# Designing a minibinder for a Sphingomonas UbiC-associated protein

The binder covers one face and one edge of a β-sheet in the target, a UbiC transcription regulator-associated domain-containing protein from Sphingomonas. The target sequence may represent a single domain. In the 84-residue starting design, strand 1 pairs with the sheet's edge, helix 2 lies across its face, and strand 2 sits near the far side.

Target: MYALYFRDLSSRESVTIHKSERLAMDELAARVRLGWLDTLGPRSLDPDVMISRYFETEPAYYSIVKISIRKRNQDI

Starting binder: SRARRARVRRRVRQRIRRRLRELSSGDLEVVLEEQRFSPPLLAEDEEELARELERMADRVLAVVLQFAASGDYDPSAVVRARVD

Structure prediction before any mutation:
């Protein structure tokens, strides 16, 4: 399970849950495209370049965390 | 400075792991396996960086525990935590 933490250029935060890192990265790219500002310059068609440019700008921040949830003594 | 950044990243990961364990309770355990940060994300002030990452861990854990409590995961669902 992957959690995407995302903070946009207006300091708004969100957390989304994804089955894979790829899906988390897809959501990240979608959020960056949605919130793209002209002051960042032309938006690259390469998602990696686009994401890198966006997060050079404060207060934008993201983290993708791979986590597991388990129950103690779930099935003894 | 590369060594310093690596050392800070390790300390930060350990703090996040500890925070997730503190917020885990009862029969649930949340385990941090991997973490990826946006570049350039590390503030030179380690304390400020630690506060930002603990806040992030709190938001992440709240959402994760909500999913665990519901008993149903919707992988297409988007869940947002508000700041304040």
């Amino acid at each position: 399970m992957y959690a995407l933490y995302f903070r946009d250029l207006s300091s708004r935060e969100s957390v989304t849950i994804h089955k894979s890192e790829r899906l988390a990265m897809d959501e990240l790219a979608a959020r960056v495209r949605l919130g793209w500002l002209d002051t960042l310059g032309p938006r690259s068609l390469d998602p990696d370049v686009m994401i890198s440019r966006y997060f050079e700008t404060e207060p934008a921040y993201y983290s993708i965390v791979k986590i597991s949830i388990r129950k103690r003594n779930q099935d003894i | 400075s590369r060594a310093r950044r690596a050392r800070v990243r390790r300390r930060v990961r350990q703090r996040i792991r500890r925070r997730l364990r503190e917020l885990s309770s009862g029969d649930l355990e949340v385990v941090l396996e991997e973490q990826r940060f946006s570049p350039p994300l590390l503030a030179e002030d380690e304390e400020e960086l630690a506060r930002e990452l603990e806040r992030m861990a709190d938001r992440v854990l709240a959402v994760v525990l909500q999913f665990a409590a519901s008993g149903d995961y919707d992988p297409s669902a988007v869940v947002r935590a508000r700041v304040d």

All structures and outcomes here come from computation, and none has been confirmed by experiment. Every change is made in the binder, and each variant is compared with the baseline, the best design so far.

## Helix 2 and the ends of strand 1

Is V64D, in helix 2, predicted to be favourable or unfavourable for binding?

Result: Strongly unfavourable. V64 packs against target I67 and I69, whereas the aspartate variant has no reliable modelled placement. Burying a charge against two isoleucines probably costs hydration that neither can repay.

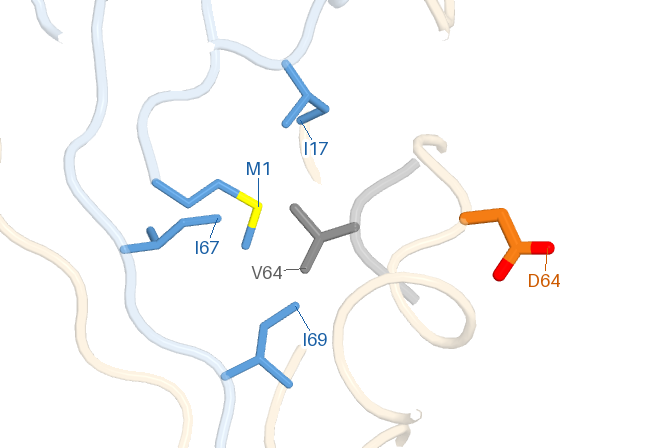
V64D laid onto the baseline pose near target M1, I17, I67 and I69, with the old side chain gray, the new one orange and target residues blue. The close-ups each come from a single predicted structure, whose polar contacts are dashed; the description keeps to bonds found in a majority of the models.

Could F37L in strand 1, together with L41M in the following loop, weaken the modelled interaction?

Result: Yes, the pair likely weakens it. F37 only grazes target Y61, Y62 and S63, while L37 packs on S63. M41 keeps the leucine's contact with target Y61. Farther away, binder F67 loses target I17. That loss may matter, but neither change can be singled out.

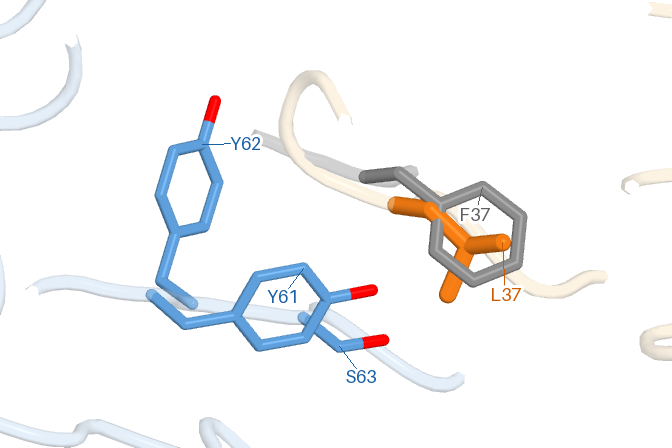
F37L beside target Y61, Y62 and S63.

Is predicted binding lower or higher after D27G, in the loop before strand 1?

Result: Lower. The backbone hydrogen bond to target R72 survives, and binder Y73 even gains target I69, so the contacts do not explain the drop. Glycine may leave the loop too flexible.

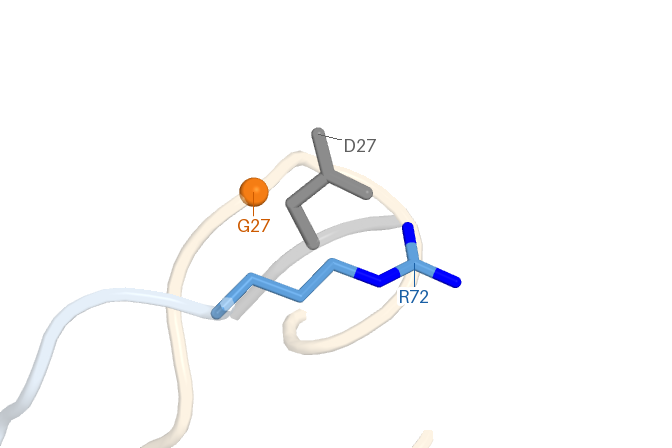
D27G beside target R72.

Would V64L, in helix 2, be preferred over the baseline for engaging the target?

Result: No, the baseline is predicted to bind better. Leucine keeps target I67 but loses I69. Binder F37 gains target Y61, while binder L32, P75 and V83 lose target V65, K19 and E13, respectively. Together with V64D, this suggests that the site needs compact shape as well as nonpolar character.

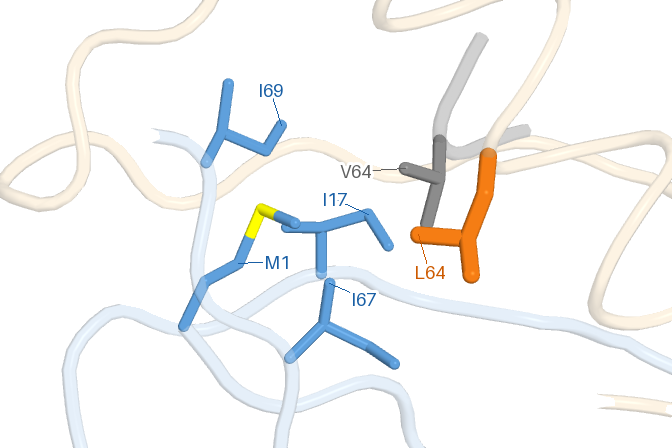
V64L among target M1, I17, I67 and I69.

How does P39R, in the loop after strand 1, stack up against the baseline?

Result: Behind it in predicted binding. P39 only brushes target F55, yet the arginine variant cannot be placed with confidence. Proline's contribution may be to hold the loop's shape.

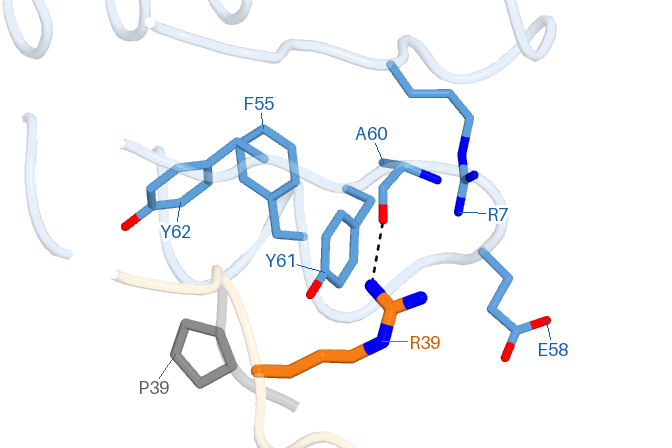
P39R near target F55, E58, Y61 and Y62.

## The strands and the helix face

How is Q35M, in strand 1, expected to bind compared with the baseline?

Result: More tightly, and it becomes the baseline. Q35 hydrogen-bonds to target S63 and packs on V65. Methionine keeps only the packing, and binder L32 loses its own contact with target V65. A nonpolar side chain beside that valine seems to be worth more than the hydrogen bond.

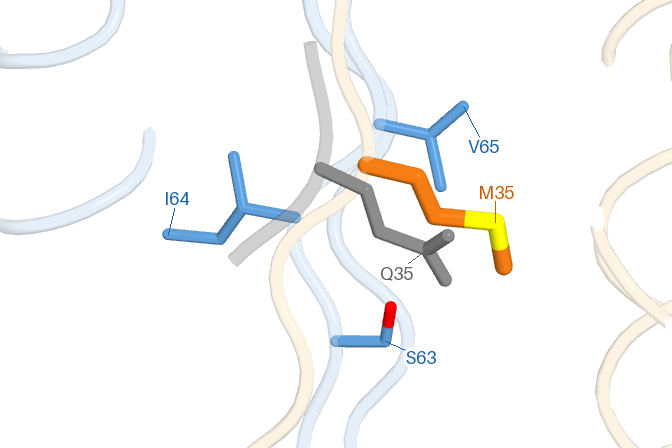
Q35M beside target S63, I64 and V65.

Do the predictions make V60S, in helix 2, favourable or unfavourable?

Result: Very unfavourable. V60 packs on target Y5, but serine hardly reaches A3, Y5 or V15. Binder R36 also loses a hydrogen bond to target S63, and binder V79 loses target I17. A small polar residue probably leaves this nonpolar patch underfilled.

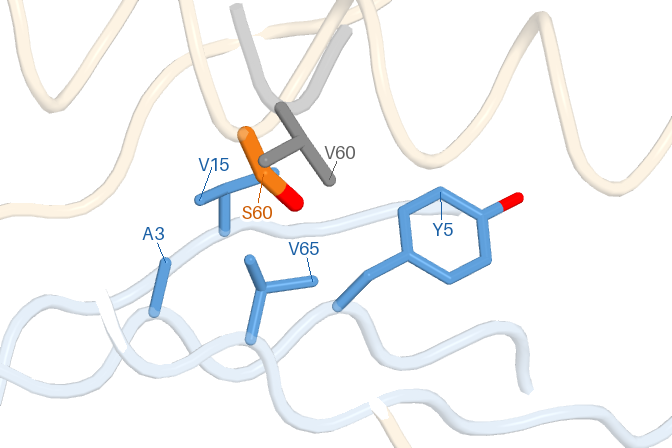
V60S among target A3, Y5, V15 and V65.

Could E33G, in strand 1, weaken the predicted interaction?

Result: Yes, it likely does. E33 packs on target K66 and S68, forming a salt bridge with the first and a hydrogen bond with the second. Glycine retains only the backbone pairing with K66. Binder E34 also stops packing on that lysine, although F37 gains target S63. The loss probably reflects both the missing side chain and glycine's poor fit in strands.

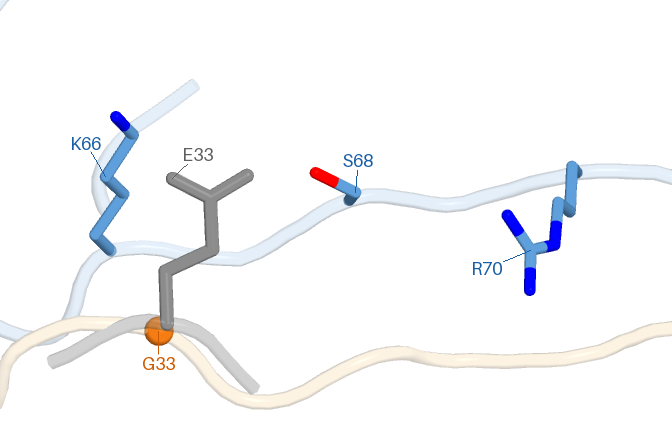
E33G opposite target K66, S68 and R70.

Is modelled binding lower or higher after R80L, in strand 2?

Result: Neither; it is essentially the same, and the baseline stays. R80 packs on target T16 and bridges to E27, but also sits near the like-charged R31. Leucine gives up all three and merely grazes target I17. Elsewhere, binder V60 gains target V65 and binder V83 loses target E13. The gains and losses may cancel.

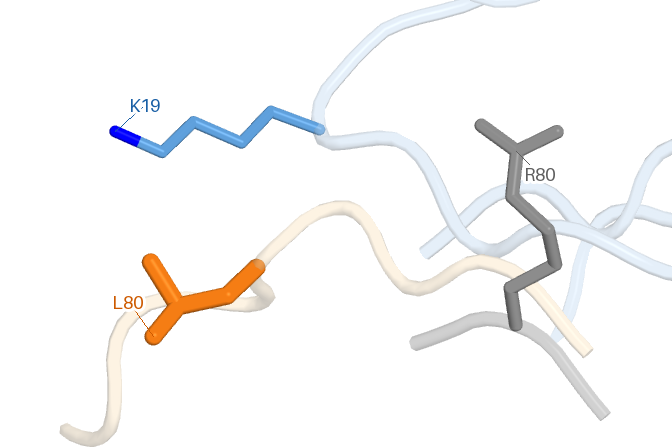
R80L near target K19, with the earlier binder laid onto the new pose.

## Strand 1 and its flanking loops

Would V31I in strand 1, with S38G and P39L in the following loop, be preferred over the baseline?

Result: No, the baseline is predicted to bind far better. There, V31 pairs through its backbone with target S68, S38 packs on target Y61 and Y62 and hydrogen-bonds to the latter, and P39 grazes Y61. The variant has no dependable pose. Losing proline fits the P39R outcome, but these three changes cannot be separated here.

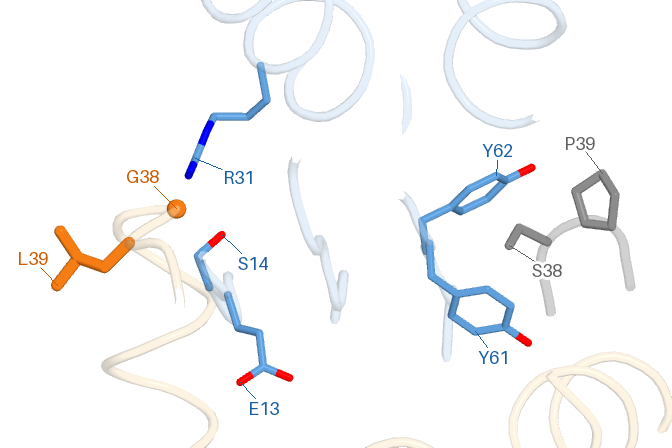
S38G and P39L laid onto the baseline pose, with target E13, S14, R31, Y61 and Y62 drawn.

How does G26P in the loop before strand 1, with L28F and V30L in the strand, compare with the baseline?

Result: It comes out ahead in predicted binding, and all three changes are kept. G26 hardly touches target R72, whereas P26 makes a backbone hydrogen bond to target N73. L28 only skims target R70 and R72, but F28 packs on I69, which position 30 contacts both before and after. Binder E29 gains target R72, and binder V60 gains target V65. Against this, binder V83 loses target E13, and binder R82 approaches the like-charged target R12. A stiffer loop and fuller cover of I69 are plausible benefits, though the credit belongs to the set.

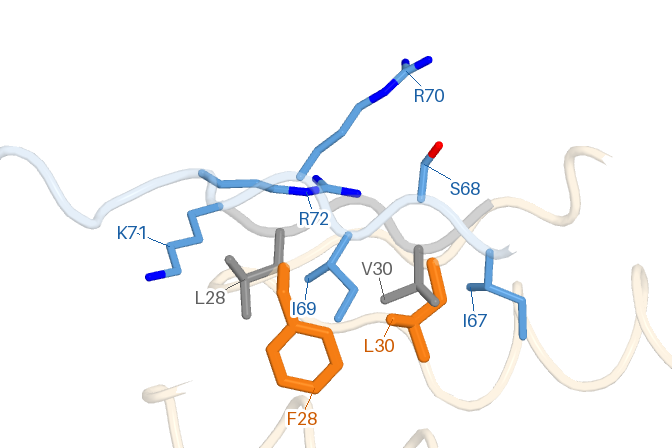
L28F and V30L along target I67 to R72.

What binding is expected from S38G in the loop after strand 1, combined with V79H in strand 2?

Result: Tighter binding, so both are carried forward. G38 gives up serine's packing and side-chain hydrogen bond, keeps the backbone pairing with target Y62, and adds a backbone hydrogen bond to Y61. Binder P39 now packs on target F55 and Y62, and binder V31 on target R70.

Strand 2 loosens: H79 only brushes target I17, where valine packs, and binder A81 loses its pairing with target V15. Binder R82 also leaves target R12. Glycine may let the loop settle against the aromatic rings, but its effect is not isolated.

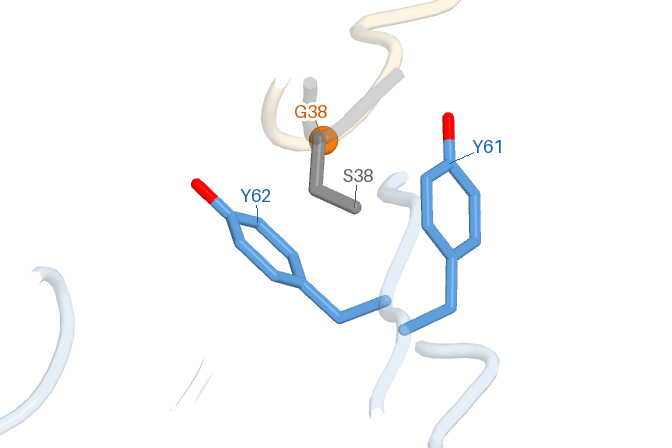
S38G beside target Y61 and Y62.

Is A43R, farther along that loop, favourable or unfavourable for modelled binding?

Result: Favourable, and it joins the baseline. Alanine makes no lasting contact, while arginine forms a salt bridge with target E58, and binder L42 adds a backbone hydrogen bond to the same residue. These apparently outweigh the new arginine's closeness to the positive target R7.

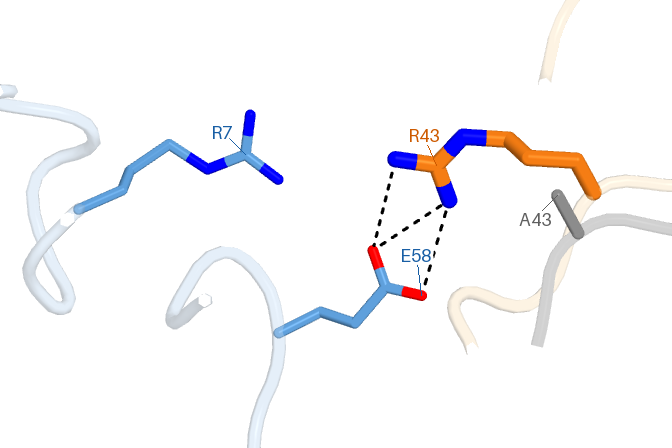
A43R near target R7 and E58.

## The sheet edge and its surroundings

Could V31I in strand 1, P39L in the following loop and V60S in helix 2 together weaken the interaction?

Result: Yes, the predicted weakening is large. In the baseline, V31 contacts target S68 and R70, P39 rests on target F55 and Y62, and V60 on target Y5 and V65. No trustworthy pose emerges for the variant. V60S is already damaging alone, and losing proline may compound it.

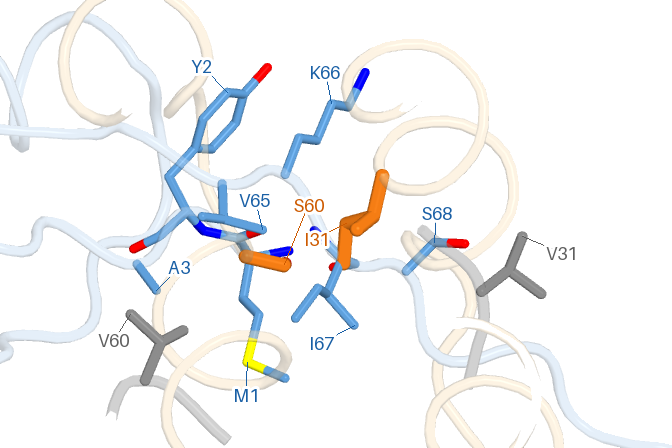
V31I and V60S laid onto the baseline pose, with target M1 to A3 and V65 to S68 drawn.

Is predicted binding lower or higher when V31I and V60S are combined with R80V in strand 2?

Result: Much lower. I31 keeps valine's contacts, and position 80 has no steady partner either way. S60 makes only glancing contact with target Y5, S63 and V65. Binder M56 loses target S63, binder L42 loses its bond to target E58, and binder R43 moves away from target R7. Lost packing at position 60 is the likeliest cause.

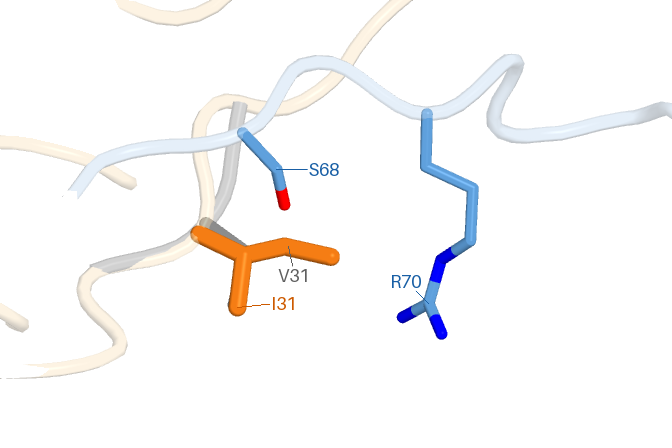
V31I beside target S68 and R70.

Would V31I, with R82F in strand 2 and D84N at the C-terminus, be preferred over the baseline?

Result: No; neither is predicted to bind better, and the baseline stays. I31 preserves the backbone pairing with target S68 and the packing on R70. R82 only grazes target E13, and F82, D84 and N84 have no steady contacts, so the interface changes little.

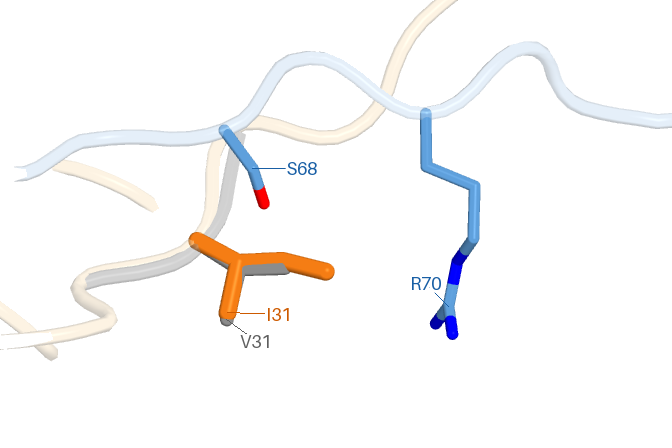
V31I opposite target S68 and R70.

How does V31I with only R80V stack up against the baseline?

Result: Roughly level in predicted binding, so it is not adopted. Position 31 keeps its contacts and position 80 still has none, although binder F28 loses target I69. This variant differs from the V31I, V60S, R80V combination only at position 60, which ties that large drop to V60S.

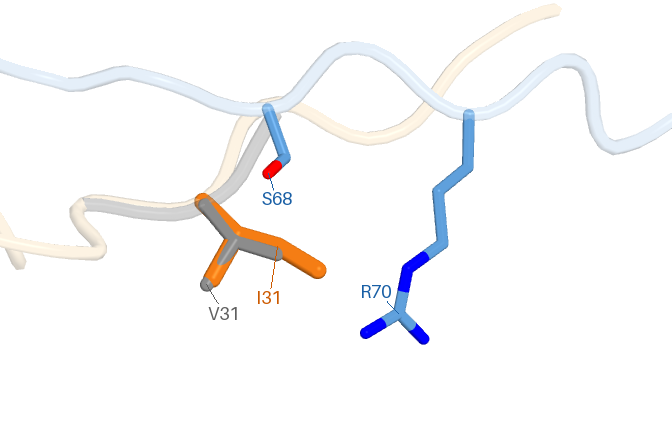
V31I next to target S68 and R70.

## The whole interface

The best design carries G26P, L28F, V30L, Q35M, S38G, A43R and V79H. It is predicted to bind far better than the start, with a confidently modelled interface.

Final binder: SRARRARVRRRVRQRIRRRLRELSSPDFELVLEEMRFGPPLLREDEEELARELERMADRVLAVVLQFAASGDYDPSAVHRARVD

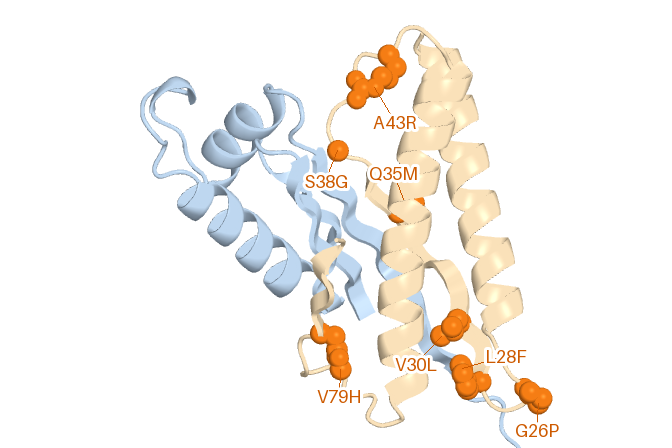
The final complex, with the target pale blue, the binder pale orange and side chains that differ from the start as orange spheres.

## What this target wants from a binder

The predictions favour a strand paired along the target's edge from Y62 to R72. Binder position 33 suits glutamate, which lies among target K66, S68 and R70. Nonpolar side chains suit the strand's contacts with the sheet face: M35 on target V65, and F28 and L30 on target I69, though the last two are tested only within a group.

On helix 2, the predictions favour valine at 60, against target Y5 and V65, and at 64, against target M1 and I67. Binder V63 and F67 extend this nonpolar surface, while E52, R55 and R59 form salt bridges with target R7 and E13; none of these five is varied.

In the loop after strand 1, the favoured arrangement has G38 and P39 against the target's aromatic residues and R43 reaching target E58. Isoleucine at 31 and the changes tried at 80, 82 and 84 appear tolerated but offer no predicted gain.

The predictions argue against serine at 60, charge or extra bulk at 64, glycine at 27 or 33, and replacing the proline at 39.